The target is a PaaI family thioesterase from Novosphingopyxis, or possibly one domain of it. The site is a face of β-strands and adjoining loops, approached by a helical minibinder of 63 residues.

Target sequence: MTRTIADNPWFDHRPDPDNPGWMTWNAKDNSRFNGFLGPVSIRGDDAEDAGWVRMTPEHKHSNFGDNVHGGTILGFIDVCLFAGSYALGIDLGGRAVTVELSTQFVGAAKVGVALDCRLESVRETGRLLFLRGMLMQRPTKDADYANVASFTAILRKGLPRT

Starting binder: SGVFTDEEMIEDIELLAEQMRENGELFTEEFKEGIKRAMRRFIAALPDLGPYYAEKYRDVLES

Co-folded model of the target and the binder:
């Protein structure tokens, strides 16, 4: 069964010409934090029951050692909780909030290489959503992924939109 | 003040406690610790009602 990605009026969502098979997920108002991250793309994955989120870090996202800054990693994870849930077809409702986020940095991330998040829904109730995921990079499509960070999160879902 | 109202924090304490009591065996230790951390944080942010909820859910918090 093909997963339907939930529509969000705040984001542009169309086939991504730079990433075949992915859809864009770019805030229409790019003057805020999402715009700082640059282009973001999402992809549903029914075979793995996962939502994927991608950004490609630029120099402005780096630390003084020329790897991706830990703050960028955390900010991207927070975006992934929402974008990846939409890629999973989960309706977060209005005013969903992050209740808990726990992150383990396990490897450096490189600028100029796609940074991919694989997000899984562990459990969903009427009001709560339990998520886990992994941030990963690979230099080419045929290479193995290297792990960057793992995380778990708890969201409180918003009320149904009216 | 802050990100959550007192009412939201109380509701979250109760929702999280319910998950631990009804479905705790379905969570990994990492998720159980996350649930307890969130509950403790909200309890600490409620100066009037926090002690009541800490006592009400002591079994969960100490599990």
């Amino acid at each position: 069964m093909t997963r339907t990605i939930a529509d969000n009026p705040w984001f542009d969502h169309r086939p991504d010409p730079d990433n075949p098979g992915w859809m864009t997920w770019n805030a229409k108002d790019n003057s805020r934090f999402n715009g700082f991250l640059g282009p973001v793309s999402i992809r549903g994955d029914d075979a793995e029951d996962a939502g994927w989120v991608r950004m490609t870090p630029e120099h402005k996202h780096s630390n003084f050692g020329d790897n991706v800054h830990g703050g960028t990693i955390l900010g991207f994870i927070d975006v992934c909780l929402f974008a990846g849930s939409y890629a999973l077809g989960i309706d977060l409702g209005g005013r969903a909030v992050t209740v808990e986020l726990s992150t383990q940095f396990v490897g450096a991330a490189k600028v100029g290489v796609a940074l991919d998040c694989r997000l899984e829904s562990v459990r969903e109730t009427g009001r709560l959503l339990f998520l886990r995921g992994m941030l990963m990079q690979r230099p080419t499509k045929d290479a193995d992924y290297a792990n960057v960070a793992s995380f778990t999160a708890i969201l409180r879902k918003g009320l149904p939109r009216t | 003040s802050g990100v959550f109202t007192d009412e939201e924090m109380i509701e979250d304490i109760e929702l999280l406690a319910e998950q631990m009591r009804e479905n705790g065996e379905l969570f990994t230790e990492e998720f159980k610790e996350g649930i307890k951390r969130a509950m403790r944080r909200f309890i600490a942010a409620l100066p009037d009602l926090g002690p009541y909820y800490a006592e009400k859910y002591r079994d969960v918090l100490e599990s």

All structures and outcomes here are computed predictions, not assay results. Each mutant is made from the incumbent, the best binder so far, and compared with it. Substitutions are always in the binder.

## Mutant 1

Q: Phe4, in the binder's opening loop, rests against target Val97 and Arg156. How does F4S affect the bound state?

A: Its predicted stability is about the same, so the incumbent stays. Ser4 hydrogen-bonds to Arg156, while binder Val3 and Glu8 gain polar contacts with target Arg95. These may offset the lost ring.

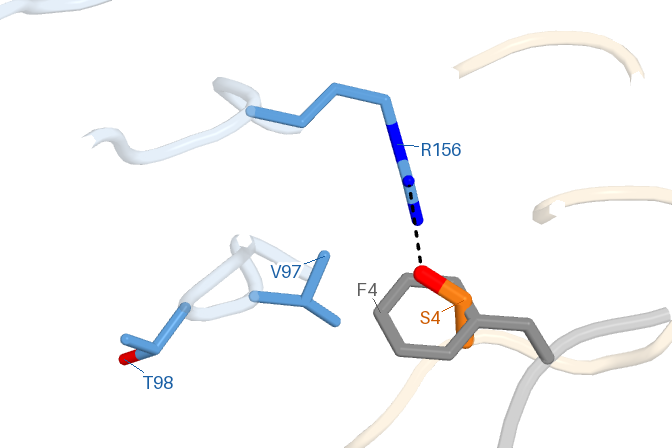
F4S near target Val97 and Arg156, with the old side chain gray, the new one orange and target residues blue. Throughout, dashed lines are the polar contacts of just the one model drawn; the description keeps to bonds found in a majority of the models.

## Mutant 2

Q: Phe31, in helix 2, lies against target Val122, Phe130, Leu131, Arg132 and Thr152. Will F31Y let the binder engage more strongly?

A: No, less strongly, by prediction. The mutant cannot be placed reliably. The added hydroxyl may be awkward on this largely nonpolar patch.

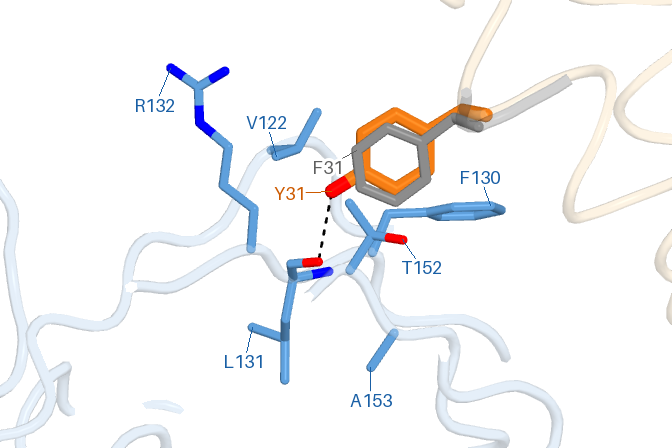
F31Y near target Val122, Phe130 and Thr152.

## Mutant 3

Q: Leu16, in helix 1, touches target Ile154. In helix 2, Ile35 meets target Phe130 and Ala38 grazes Val99 and Glu100. What happens to binding with L16F/I35L/A38L?

A: Predicted binding falls sharply, and no dependable complex emerges. Added bulk or altered branching could spoil the fit, but the substitutions cannot be judged separately.

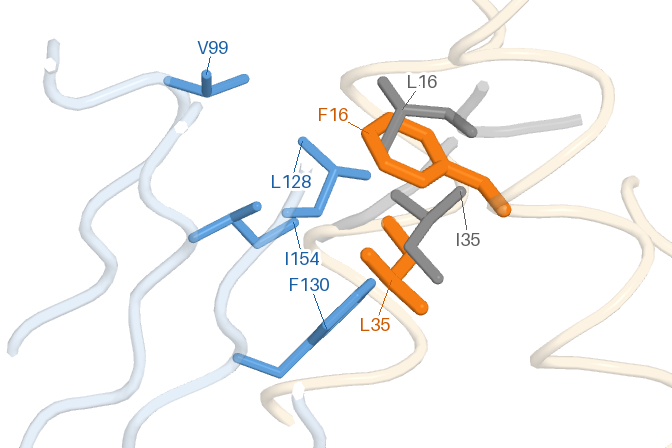
L16F/I35L near target Phe130 and Ile154.

## Mutant 4

Q: Between binder Ile35 and Ala38, Arg37 forms a salt bridge with target Glu100. Is I35V/R37N/A38W a worse or better binder than the incumbent?

A: It is predicted to be far worse, with an uncertain position on the target. Lost charge, a smaller residue 35 and a bulky tryptophan are all possible causes.

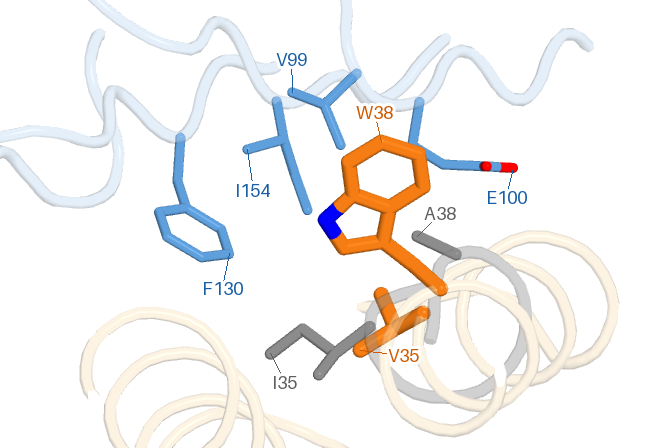
I35V/A38W near target Val99, Glu100 and Phe130.

## Mutant 5

Q: How does R37V, which replaces only the arginine paired with target Glu100, affect the bound state?

A: The modelled bound state is destabilised. Val37 only brushes Glu100. Being short and uncharged, it cannot form the salt bridge, which probably explains the loss.

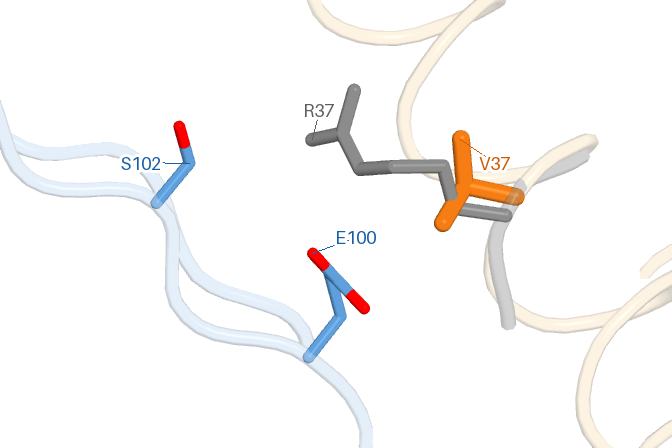
R37V near target Glu100 and Ser102.

## Mutant 6

Q: Glu8 and Asp12, in helix 1, both pair with target Arg156, and Phe31 covers the patch around target Phe130. Will E8V/D12I/F31Y strengthen engagement?

A: No, it is expected to weaken. Val8 hardly reaches Arg156, while Ile12 lies against it and target Val99. Binder Glu11 picks up a bridge to Arg156, but Leu16 leaves target Ile154. Tyr31 hydrogen-bonds to the target's Leu131 backbone, so tyrosine can be accommodated, though neither mutant carrying it improves. The lost acids may also contribute.

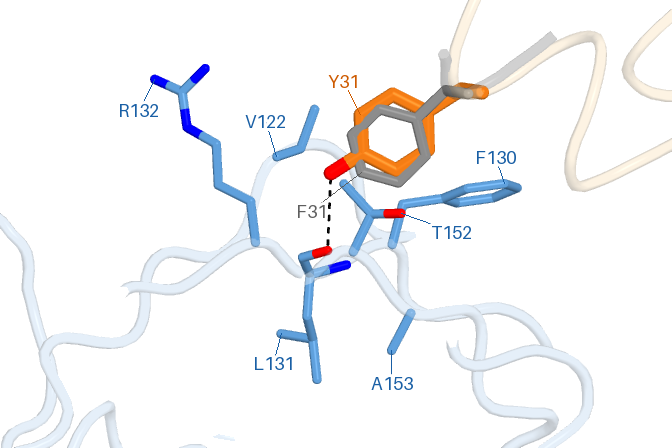
F31Y near target Phe130, Leu131 and Thr152.

## Mutant 7

Q: Binder Glu8 and Arg37 pair with target Arg156 and Glu100, and the loop residue Phe27 leans on target Arg123 and Phe130. What happens to binding with E8Y/F27W/R37E?

A: Predicted binding drops steeply, leaving no trustworthy arrangement. Glu37 would face a like charge, a plausible cause, although the larger aromatics may matter too.

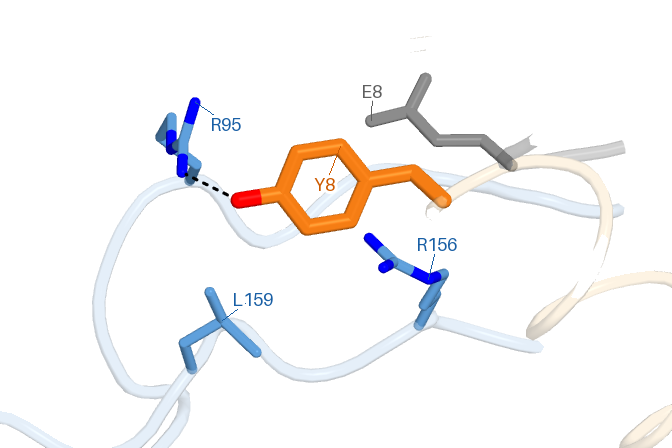
E8Y near target Arg95 and Arg156.

## Mutant 8

Q: Gln19, in helix 1, touches target Phe130. In helix 2, Glu30 hydrogen-bonds to target Gln104 and touches Thr152, and Phe31 covers the Val122 patch. Is Q19E/E30Q/F31L worse or better than the incumbent?

A: It is predicted to bind better and becomes the incumbent. Glu19 bridges to target Arg123 and lies against Thr125 and Phe130. Gln30 keeps its predecessor's contacts, and Leu31 retains Val122, Phe130 and Thr152. Binder Leu16 gains Phe130, while Leu15 loses target Leu128. The new charge pair is a plausible contributor, but this mutant isolates no substitution.

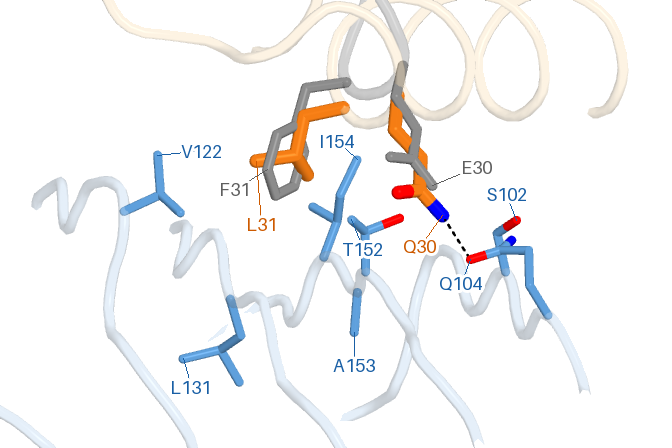
E30Q/F31L near target Gln104, Val122 and Thr152.

## Mutant 9

Q: Leu49, in helix 3, makes no lasting contact with the target. How does L49E affect the bound state?

A: The modelled bound state is stabilised, and L49E joins Q19E/E30Q/F31L in the incumbent. Glu49 also stays clear of the target. Binder Glu8 gains a bridge to target Arg95, Glu11 switches from target Arg127 to Arg156, and binder Asn23 and Leu26 ease away from Arg123. The effect seems indirect, and the contacts do not clearly explain it.

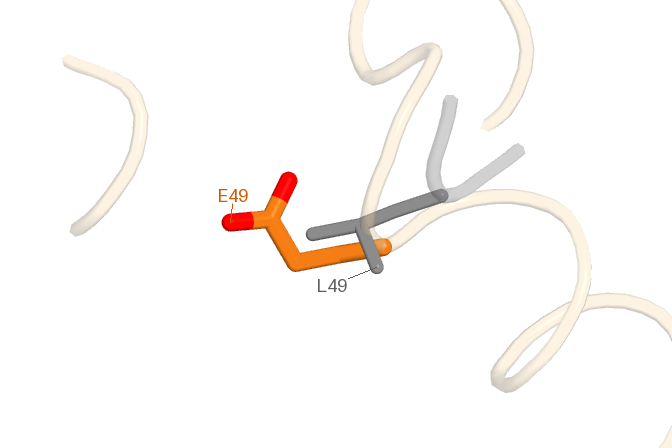
L49E, with no target residue near enough to draw.

## Mutant 10

Q: Binder Phe4 now touches target Val97, Val99 and Arg156, Glu8 pairs with Arg95, and Arg37 with Glu100. Will F4M/E8W/R37N strengthen engagement?

A: No, predicted engagement is much weaker. Met4 and Trp8 touch only Arg156, and Asn37 scarcely reaches Glu100. Losing the salt bridges and valine contacts probably outweighs a new contact between binder Phe27 and target Val122.

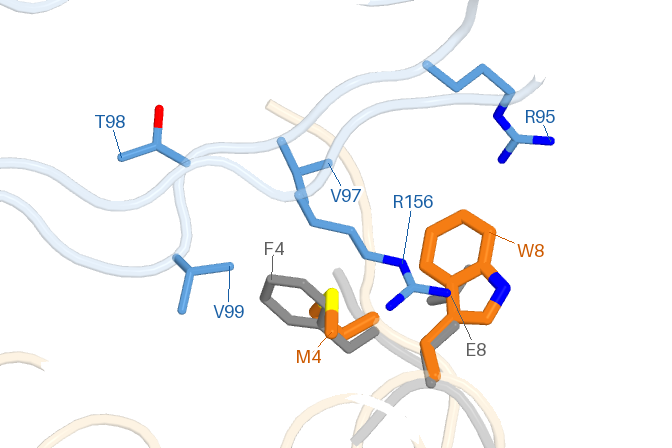
F4M/E8W near target Arg95, Val97 and Arg156.

## Mutant 11

Q: In helix 1, Asp12 pairs with target Arg156, Leu16 nestles against Leu128, Phe130 and Ile154, and Asn23 skims Arg123. What happens to binding with D12Q/L16S/N23D?

A: Computed binding decreases greatly, and the placement is unreliable. Small, polar serine would leave a hydrophobic patch uncovered, making L16S a reasonable but untested suspect.

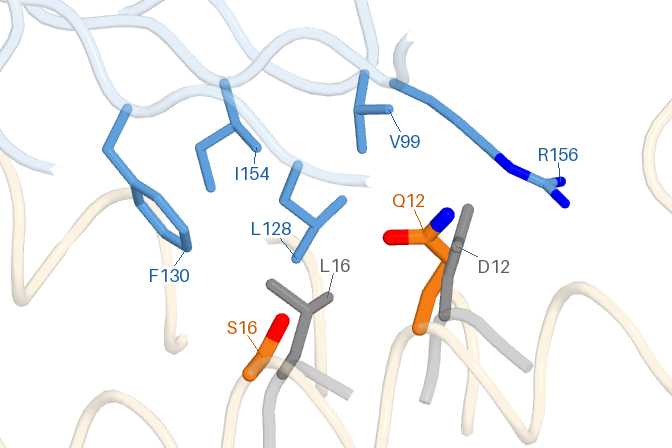
D12Q/L16S near target Phe130, Ile154 and Arg156.

## Mutant 12

Q: Arg41, in helix 2, hydrogen-bonds to the target's Val99 backbone and pairs with Glu100. Is R41I worse or better than the incumbent?

A: It is predicted to be far worse. Ile41 makes no persistent target contact, and binder Arg37 sits less snugly against Glu100, although Glu11 regains target Arg127. Arginine's reach, charge and hydrogen-bond donors appear to suit this strand, and isoleucine offers none of them.

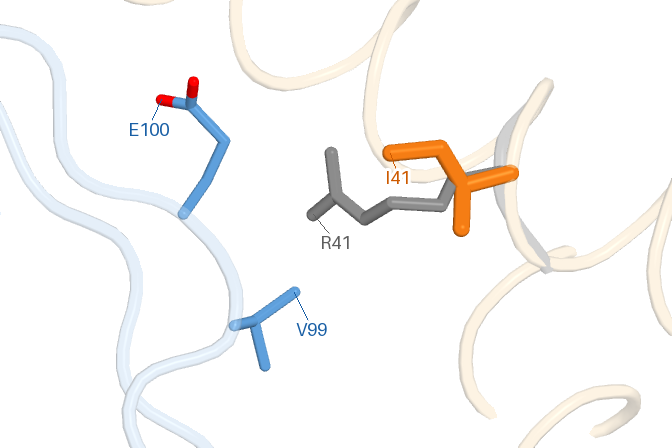
R41I near target Val99 and Glu100.

## Mutant 13

Q: Binder Phe4 touches target Val97, Val99 and Arg156, Leu15 in helix 1 meets Arg127, and Ile35 meets Phe130. How does F4M/L15Y/I35R affect the bound state?

A: It is strongly destabilised in the prediction, with no well-defined complex. Arg35 would push a long, charged side chain into a nonpolar contact, though the other substitutions may share the blame.

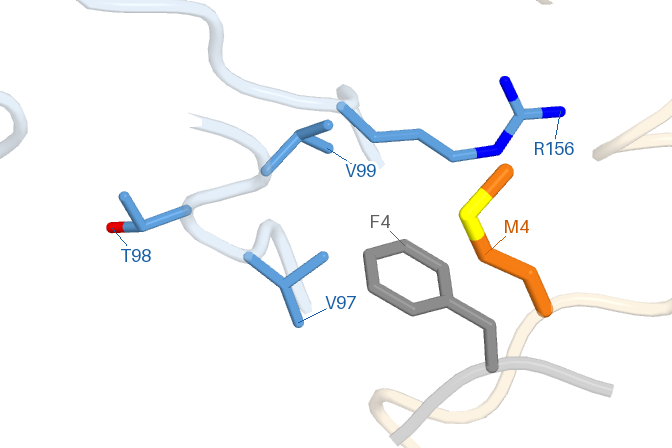
F4M near target Val97, Val99 and Arg156.

## Mutant 14

Q: Binder Glu19 pairs with target Arg123 and touches Thr125 and Phe130. Will E19L strengthen engagement?

A: No, it is expected to be much weaker. Leu19 keeps Thr125 and Phe130 but loses the salt bridge, suggesting that the charge matters. Other helix 1 contacts shift too, with Glu8 losing target Arg95 and Leu16 losing target Ile154.

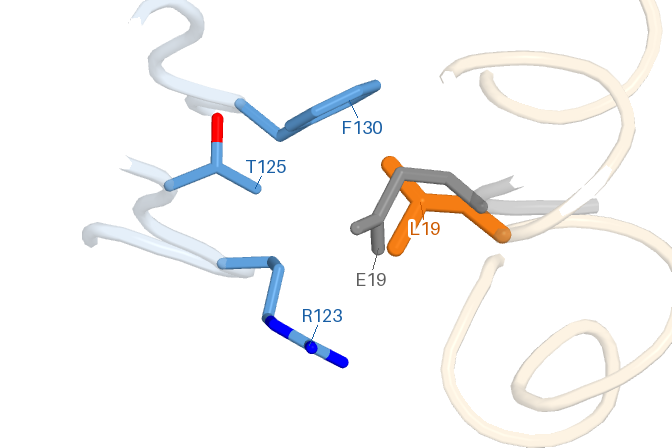
E19L near target Arg123, Thr125 and Phe130.

## Mutant 15

Q: Binder Asp12 lies against target Arg156 and forms a salt bridge with it. What happens to binding with D12L?

A: Predicted binding stays about level, and the incumbent is kept. Leu12 touches target Val99 and Arg156, while binder Phe4 loses Val99 and Glu8 loses Arg95 and Arg156. Nonpolar contact may compensate, especially with binder Glu11 still paired to Arg156.

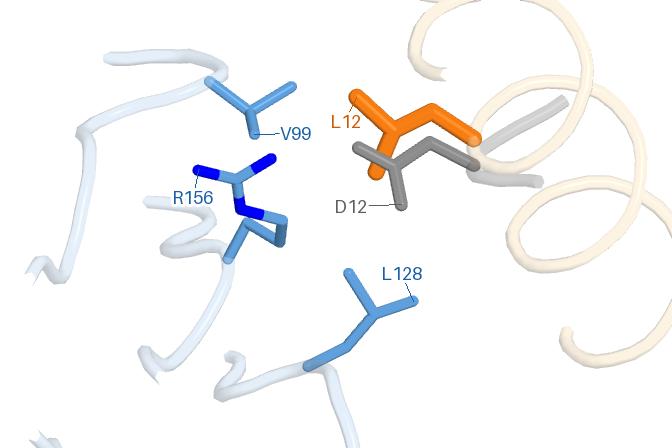
D12L near target Val99 and Arg156.

## Mutant 16

Q: Binder Gln30 now hydrogen-bonds to target Ser102, Gln104 and Thr152. Ile35 meets target Phe130, and Ala38 lies just within reach of Val99 and Glu100. Is Q30E/I35V/A38L worse or better than the incumbent?

A: It is predicted to be far worse and cannot be positioned with confidence. Glutamate lacks glutamine's side-chain donor, but the starting binder tolerates Glu30, so the changed shapes at 35 and 38 may matter more.

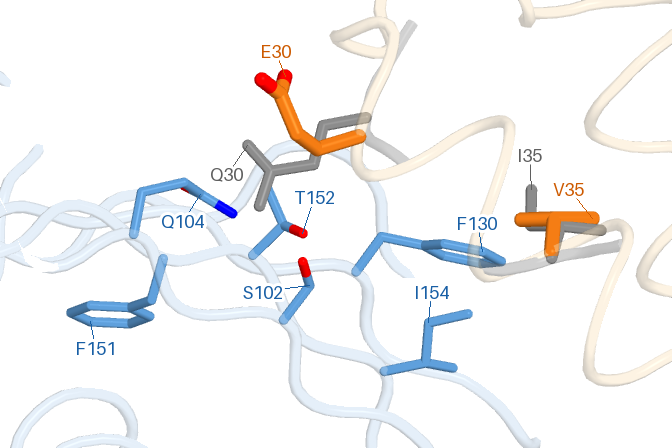
Q30E/I35V near target Ser102, Gln104 and Phe130.

## Mutant 17

Q: How does I35Y, which replaces only the isoleucine against target Phe130, affect the bound state?

A: The modelled bound state is greatly destabilised, and no credible arrangement is found. Mutants with leucine, valine or arginine here also fare badly, albeit alongside other substitutions. This suggests a space closely matched to isoleucine.

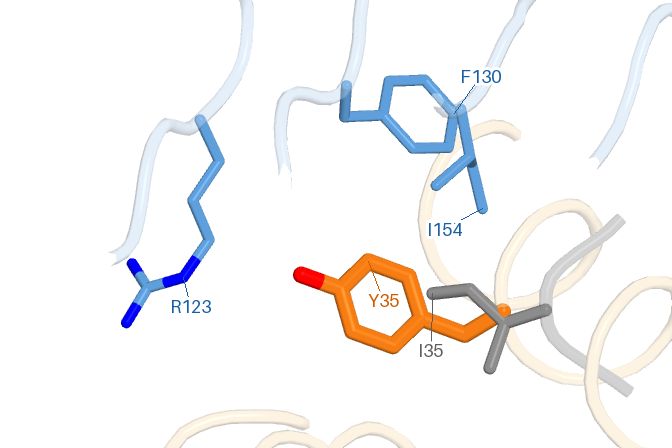
I35Y near target Phe130 and Ile154.

## The resulting binder

The best design carries Q19E/E30Q/F31L/L49E. It is predicted to bind far better than the start, with a confidently modelled interface.

Final binder: SGVFTDEEMIEDIELLAEEMRENGELFTEQLKEGIKRAMRRFIAALPDEGPYYAEKYRDVLES

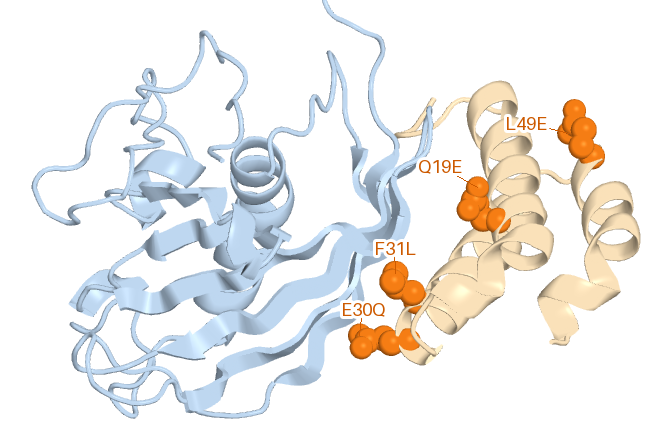
The final complex, with the target pale blue, the binder pale orange and the substituted side chains as orange spheres.

The predictions favor a hydrophobic centre ringed by matching charges. Binder Leu16, Phe27, Leu31 and Ile35 surround target Phe130, and Phe42 covers target Val99. Around them, the binder is best served by an acid at 19 for target Arg123, and by arginines at 37 and 41 for target Glu100. Gln30 supplies hydrogen bonds to target Ser102, Gln104 and Thr152, though its benefit is never isolated.

Positions 4 and 12, near target Arg156, seem more forgiving, accepting serine and leucine respectively. Away from the interface, glutamate is preferred to leucine at 49.

The predictions argue against removing the charge at 19, 37 or 41, and against tyrosine at 31 or 35. Replacing Leu16 or enlarging Ala38 also looks risky, although that evidence comes only from combined substitutions.